Supplementary note: sequential edits to a nanobody against an Alcanivorax response regulator

The target was a DNA-binding response regulator from an unclassified Alcanivorax, and the sequence shown may be one domain of it. Response regulators are signalling proteins that bacteria use to turn a stimulus into a change in gene expression.

Target sequence: MKMPARLLVIEDDSVLSGHLLDYFSERHYLVSVCAEGPAGLDAATAGDYDLVLLDILLPGLNGLELLNALRQQSSVPVIVVSALGDEQARIQGLINGADDYLPKPFSMAELAVRVDAVCAGTGASGRAAMGISG

The binder was a nanobody of 121 residues, numbered sequentially along the chain rather than by an antibody scheme.

Starting design: QVQLVETGGGSVQAGDSLTLSCAASERISNIQGVGWYRQVPGKEREPVAALHVIVDTPNYADSVEGRFTISRDNAKNTMYLRMSSLKPEDTAVYYCAAAVLNPRGYLKDYWGQGTQVTVSS

All structures and outcomes here were computed by a predictive model; none has been tested by experiment.

The starting design was modelled against a mixed surface of the target: the N-terminal segment M1 to P4, the strand residues R6 and L30, the neighbouring S25, H28 and Y29, and the stretch from A43 to Y49. Nonpolar patches there lie beside charged residues, notably R6 and D48. In the binder, framework residues Y37 and P47 covered the target's N-terminus, CDR2 residues H52, V55 and T57 lay over S25 to L30, and CDR3 residues Y106 to D109 reached R6 and the A43 to Y49 stretch. Each design below was compared with the working design, the best found up to that point.

1. The first design carried A98P/A99D/L101F, all in CDR3. Predicted affinity decreased, and the working design stayed as it was. Before the edits, A98 lightly touched target M3, A99 touched M3 and L30, and L101 touched S32. The model found no reliable placement for the edited binder, so its new contacts cannot be read. Proline restricts the backbone, which may have disturbed the loop, but the three edits were not separated.

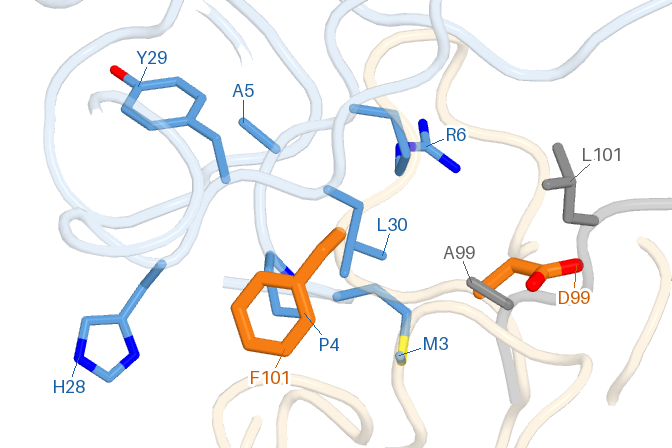
Close-up of A99D and L101F, laid onto the earlier design's pose, with target residues M3, P4, A5, R6, H28, Y29 and L30 (old side chains gray, new ones orange, target blue). Here and below, any dashes link polar atoms that lie close in one sampled model; the text counts only contacts that most of the models share.

2. The next design combined A97W/K108M in CDR3. Predicted affinity was essentially unchanged, and the edits were not kept. W97 packed against target M3, which A97 had only grazed. M108 made no steady contact, whereas the K108 side chain had formed a salt bridge with D48 and a hydrogen bond to the backbone of A46. The pose also shifted: N59 gained packing on M1 and W111 on G131, while backbone hydrogen bonds from L107 and D109 to D48 disappeared. New nonpolar contact may have offset the lost charge pairing.

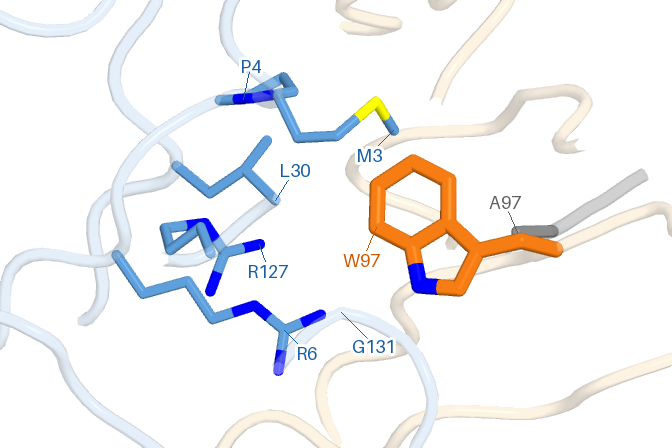
Close-up of A97W with target residues M3, P4, R6, L30, R127 and G131.

3. A50Y in CDR2 was paired with D109N in CDR3. Again there was no real change in predicted affinity, and the working design stood. A50 had packed on target P4; Y50 covered M1 and M3 as well. N109 kept the backbone hydrogen bond to D48 but lost the salt bridge that D109 had made with R6, since asparagine is uncharged. Elsewhere, R104 gained a salt bridge with D42. These gains and losses plausibly cancelled.

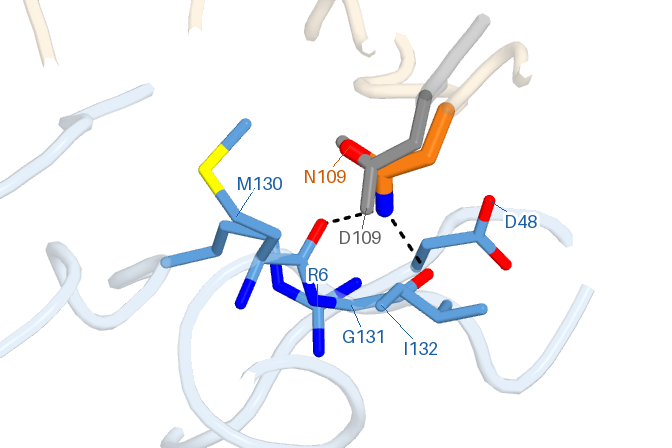
Close-up of D109N with target residues R6, D48, M130, G131 and I132.

4. This design carried L101F/G105F in CDR3. Predicted affinity decreased, so neither edit was carried forward. L101 had lightly touched target S32, and G105 had sat near S32 and Y49. With both phenylalanines the model gave no dependable pose. A ring in place of glycine's single hydrogen may have crowded the loop, yet L101F had also been present in design 1, and neither design isolates it.

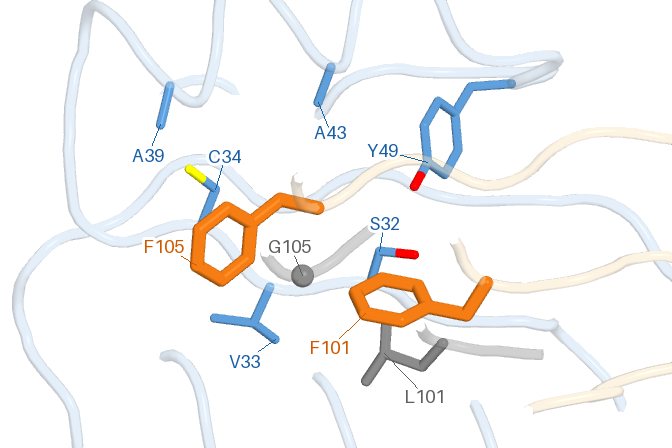
Close-up of L101F and G105F with target residues S32, V33, C34, A39, A43 and Y49.

5. T57R in CDR2 came with A99S in CDR3. Predicted affinity increased, and this became the working design. T57 had packed on target H28. R57 kept that contact and added a salt bridge with E26, along with a side-chain hydrogen bond to the E26 backbone. S99 made only light contact, with R6 and L30, and D109 now packed on R6. The pairing of a positive arginine with a negative glutamate is a likely contributor, though A99S was not tested separately.

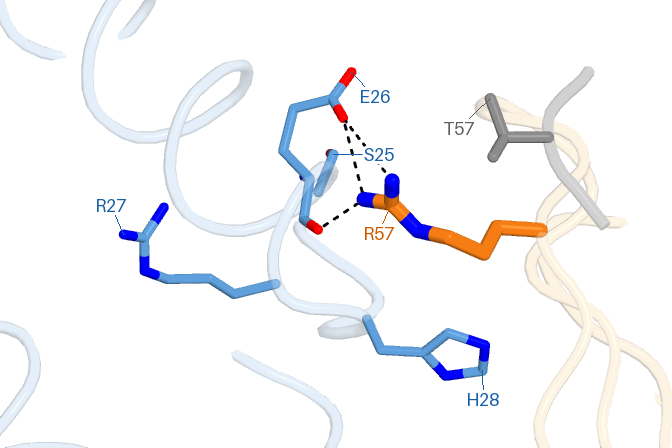
Close-up of T57R with target residues S25, E26, R27 and H28.

6. Two CDR2 residues were changed together, H52N/V55A. Predicted affinity decreased sharply, and both edits were dropped. H52 had packed on target H28 and L30, with its side chain hydrogen-bonded to the Y29 backbone, while V55 had packed on S25. The edited complex had no trustworthy pose. Alanine offers less surface than valine, so weaker packing at 55 is one possible cause.

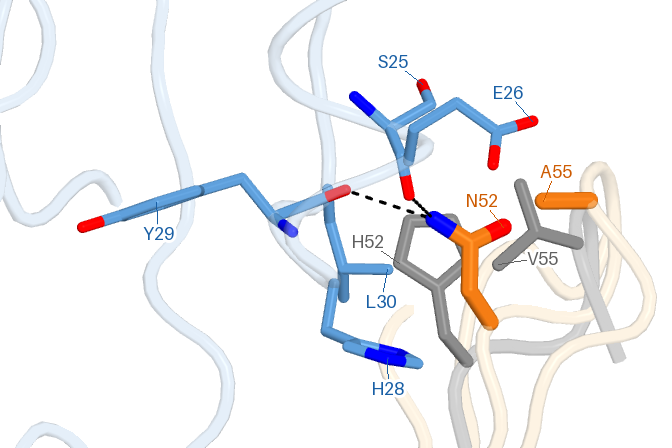
Close-up of H52N and V55A with target residues S25, E26, H28, Y29 and L30.

7. G33Y in CDR1 was combined with L107I in CDR3. A large decrease in predicted affinity followed, leaving the working design in place. G33 had only brushed target L30. L107 had packed on R6, L30 and Y49, with backbone hydrogen bonds to D48 and Y49. None of this could be traced in the edited complex, whose placement was uncertain. Tyrosine is far bulkier than glycine and may have been crowded at 33.

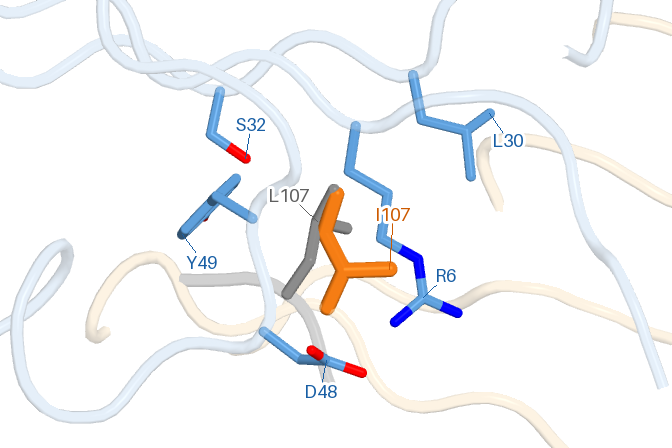
Close-up of L107I with target residues R6, L30, S32, D48 and Y49.

8. G33D/R57P/L101G changed one residue in each CDR. Predicted affinity fell by a wide margin, and the edits were discarded. Until then G33 had lain near target L30, R57 had paired with E26 and packed on H28, and L101 had touched S32. The model did not settle on a pose. Proline cannot replace arginine's charge, so losing the partner of E26 probably hurt, but the other two edits may have contributed.

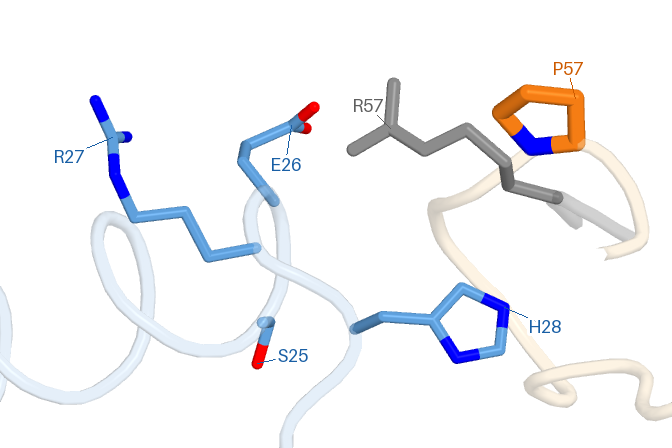
Close-up of R57P, laid onto the earlier design's pose, with target residues S25, E26, R27 and H28.

9. In CDR3, G105N was joined with L107V. Predicted affinity decreased greatly, and the working design was retained. G105 had touched target S32 and Y49 lightly, while L107 had packed on R6, L30 and Y49 and held backbone hydrogen bonds to D48 and Y49. No confident arrangement emerged. Valine is shorter than leucine and may have filled the space at 107 less well.

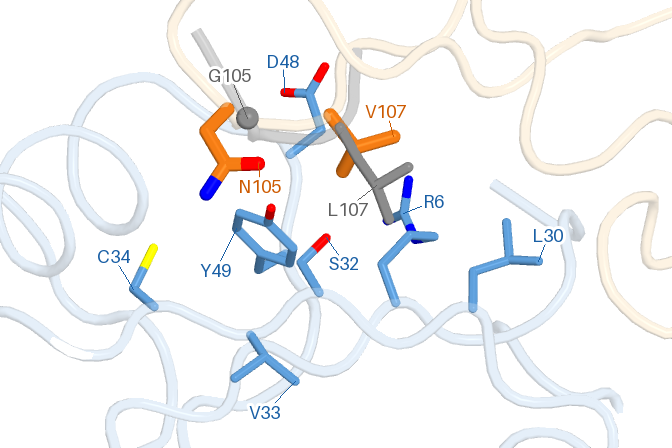
Close-up of G105N and L107V with target residues R6, L30, S32, V33, C34, D48 and Y49.

10. V100I/L107I made two conservative changes in CDR3. Predicted affinity increased, and both edits entered the working design. Residue 100 had no steady contact with the target before or after. I107 reproduced the contacts of L107: packing on target R6, L30 and Y49, and backbone hydrogen bonds to D48 and Y49. The contacts therefore do not explain the gain. L107I had also been in design 7, which makes G33Y the likelier source of that fall.

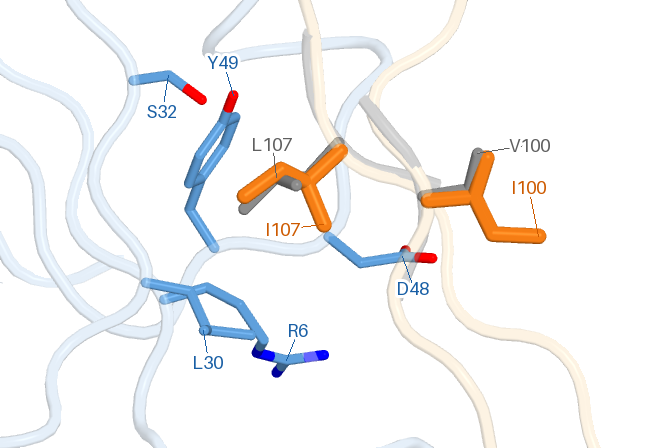
Close-up of V100I and L107I with target residues R6, L30, S32, D48 and Y49.

11. H52N/V55A returned, now with K108N in CDR3. Predicted affinity dropped steeply, and nothing was kept. H52 had packed on target H28 and L30 and bonded to the Y29 backbone, V55 had packed on S25, and K108 had formed a salt bridge with D48. The resulting pose was too uncertain to interpret. Since the CDR2 pair had already fared badly without K108N, it is the likelier cause.

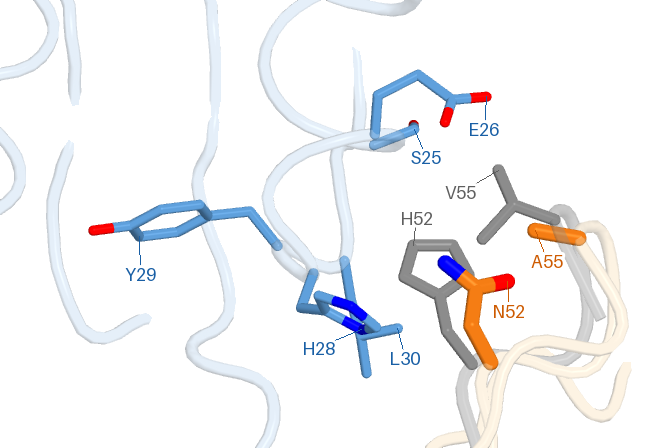
Close-up of H52N and V55A, laid onto the earlier design's pose, with target residues S25, E26, H28, Y29 and L30.

12. H52N in CDR2 was tried with I107L in CDR3. Predicted affinity decreased, so N52 and L107 were not adopted. N52 nevertheless kept packing on target H28 and L30, and its side chain bonded to the backbones of H28 and Y29. L107 held its other contacts but no longer packed on L30, and R57 lost its hydrogen bond to the E26 backbone. The lost nonpolar contact with L30 may have mattered. Because N52 was well placed here, V55A looks the more suspect half of the earlier pair.

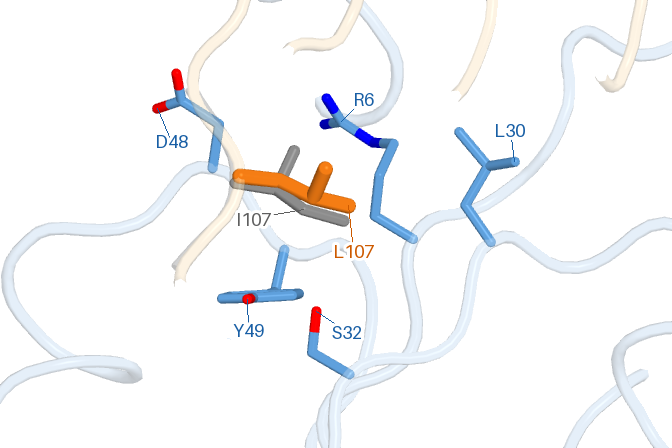
Close-up of I107L with target residues R6, L30, S32, D48 and Y49.

13. S99I/I107V altered two CDR3 residues. The result was a large decrease in predicted affinity, and the working design remained. S99 had lightly touched target R6 and L30, and I107 had packed on R6, L30 and Y49. The new binder could not be placed with confidence. Valine is shorter than isoleucine, so reduced packing at 107 may again have contributed, although S99I came with it.

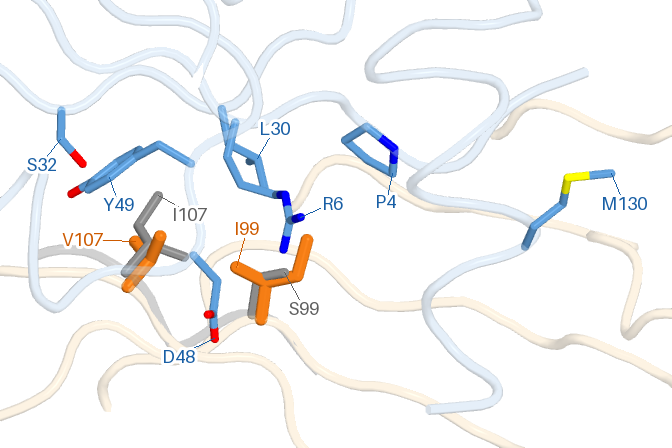
Close-up of S99I and I107V with target residues P4, R6, L30, S32, D48, Y49 and M130.

14. One edit in each CDR made up this design, G35S/H52N/G105L. Predicted affinity increased, and all three edits joined the working design. The pose shifted. S35 lost a light touch on target M3. N52 packed on S25, with its side chain bonded to the backbones of S25 and Y29. L105 packed on C34 and made a backbone hydrogen bond to Y49. V55 gained packing on E26, N59 on H28 and L101 on S32, while A50 left M3 and P4 and Y106 left Y49. Leucine's nonpolar surface plausibly suited C34, but no single edit can take the credit.

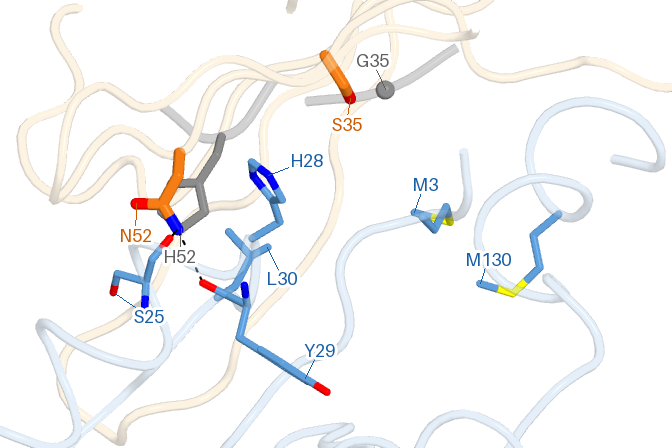
Close-up of G35S and H52N with target residues M3, S25, H28, Y29, L30 and M130.

15. L101G/R104H followed in CDR3. Predicted affinity decreased strongly, and both edits were rejected. L101 had packed on target S32, and R104 had held a salt bridge with D42. The model offered no firm pose for the replacements. Histidine carries a positive charge less dependably than arginine, so a weakened pairing with D42 is a reasonable suspicion, alongside the lost leucine.

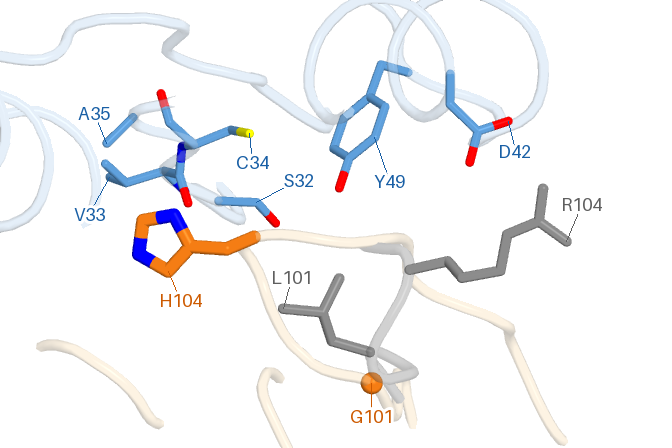
Close-up of L101G and R104H, laid onto the earlier design's pose, with target residues S32, V33, C34, A35, D42 and Y49.

16. N52H/S99A/L105G restored three earlier residues. Predicted affinity decreased, and the working design kept N52, S99 and L105. H52 went back to packing on target H28 and L30 and bonding to the Y29 backbone, A99 still made only light contact, and G105 lost C34 and the hydrogen bond to Y49. P47 gained M3, A50 gained P4 and Y106 gained Y49, but N59 lost H28, L101 lost S32 and Y106 lost a hydrogen bond to D42. Glycine has no side chain to cover C34, which may be part of the reason.

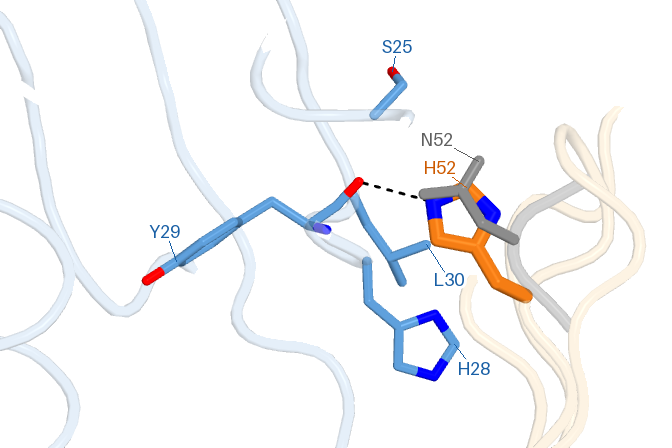
Close-up of N52H with target residues S25, H28, Y29 and L30.

17. S99G and D109V were introduced together in CDR3. Predicted affinity decreased markedly, and neither was retained. G99 touched only target L30. V109 packed on R6 and made a backbone hydrogen bond to D48, but lost the salt bridge with R6. Y106 gained Y49, and I107 gained S32 and a backbone bond to D48, whereas R45 lost I132, N52 lost its packing on S25 and L101 lost S32. Valine cannot pair with R6, yet D109N had lost the same salt bridge without a predicted cost, so charge alone may not explain the fall.

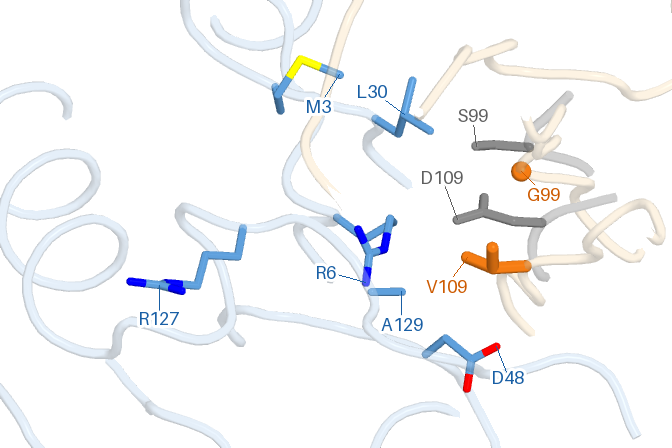
Close-up of S99G and D109V with target residues M3, R6, L30, D48, R127 and A129.

18. R57K in CDR2 was combined with S99L/R104Y in CDR3. Predicted affinity decreased by a large amount, and the working design was unchanged. R57 had paired with target E26 and packed on H28, S99 had lightly touched R6 and L30, and R104 had paired with D42. No clear pose was obtained. Lysine keeps the positive charge at 57 but tyrosine removes it at 104, so the lost partner for D42 is a plausible cause.

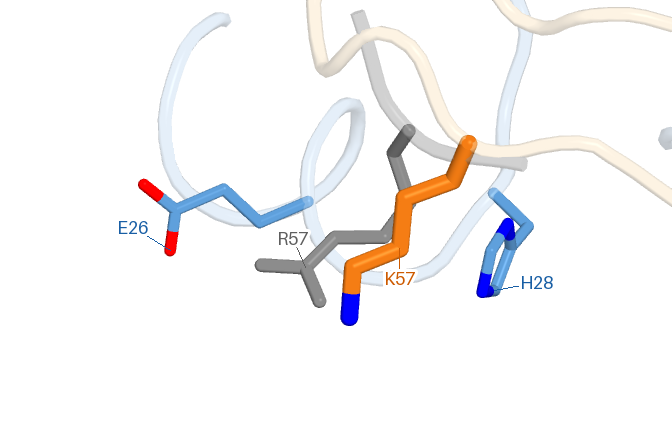
Close-up of R57K with target residues E26 and H28.

The best design overall was the one reached in paragraph 14. Its predicted affinity was far higher than that of the starting design, with moderate confidence in the modelled interface.

Final design: QVQLVETGGGSVQAGDSLTLSCAASERISNIQGVSWYRQVPGKEREPVAALNVIVDRPNYADSVEGRFTISRDNAKNTMYLRMSSLKPEDTAVYYCAASILNPRLYIKDYWGQGTQVTVSS

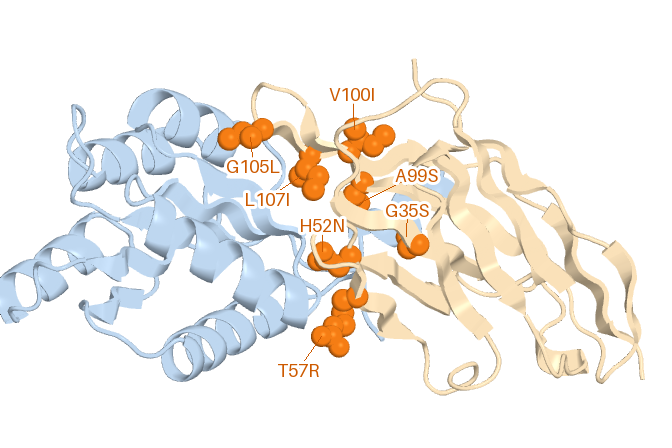
The whole final complex, with the target in pale blue, the binder in pale orange and the side chains that differ from the start as orange spheres.

Taken together, the predictions favored a binder that matched charges at the edges of this site and filled its nonpolar parts closely. Arginine was favored at 57, facing target E26, and at 104, facing D42; every replacement at 104 accompanied a large predicted loss. Aspartate at 109 paired with R6, though asparagine there was tolerated in one combination. Position 107 called for a branched nonpolar residue long enough to pack on R6, L30 and Y49: isoleucine served best, leucine was workable, and valine twice accompanied large losses. Leucine at 105 suited C34, while phenylalanine and asparagine did poorly in combination. Leucine was also preferred at 101, beside S32. In CDR2, asparagine at 52 bonded to the target backbone, and valine at 55 was best left intact. Position 99 favored small residues, serine above all, and glycine at 33 was safer than tyrosine or aspartate. Most edits were tested in company, so these preferences are stronger as a pattern than as verdicts on single residues.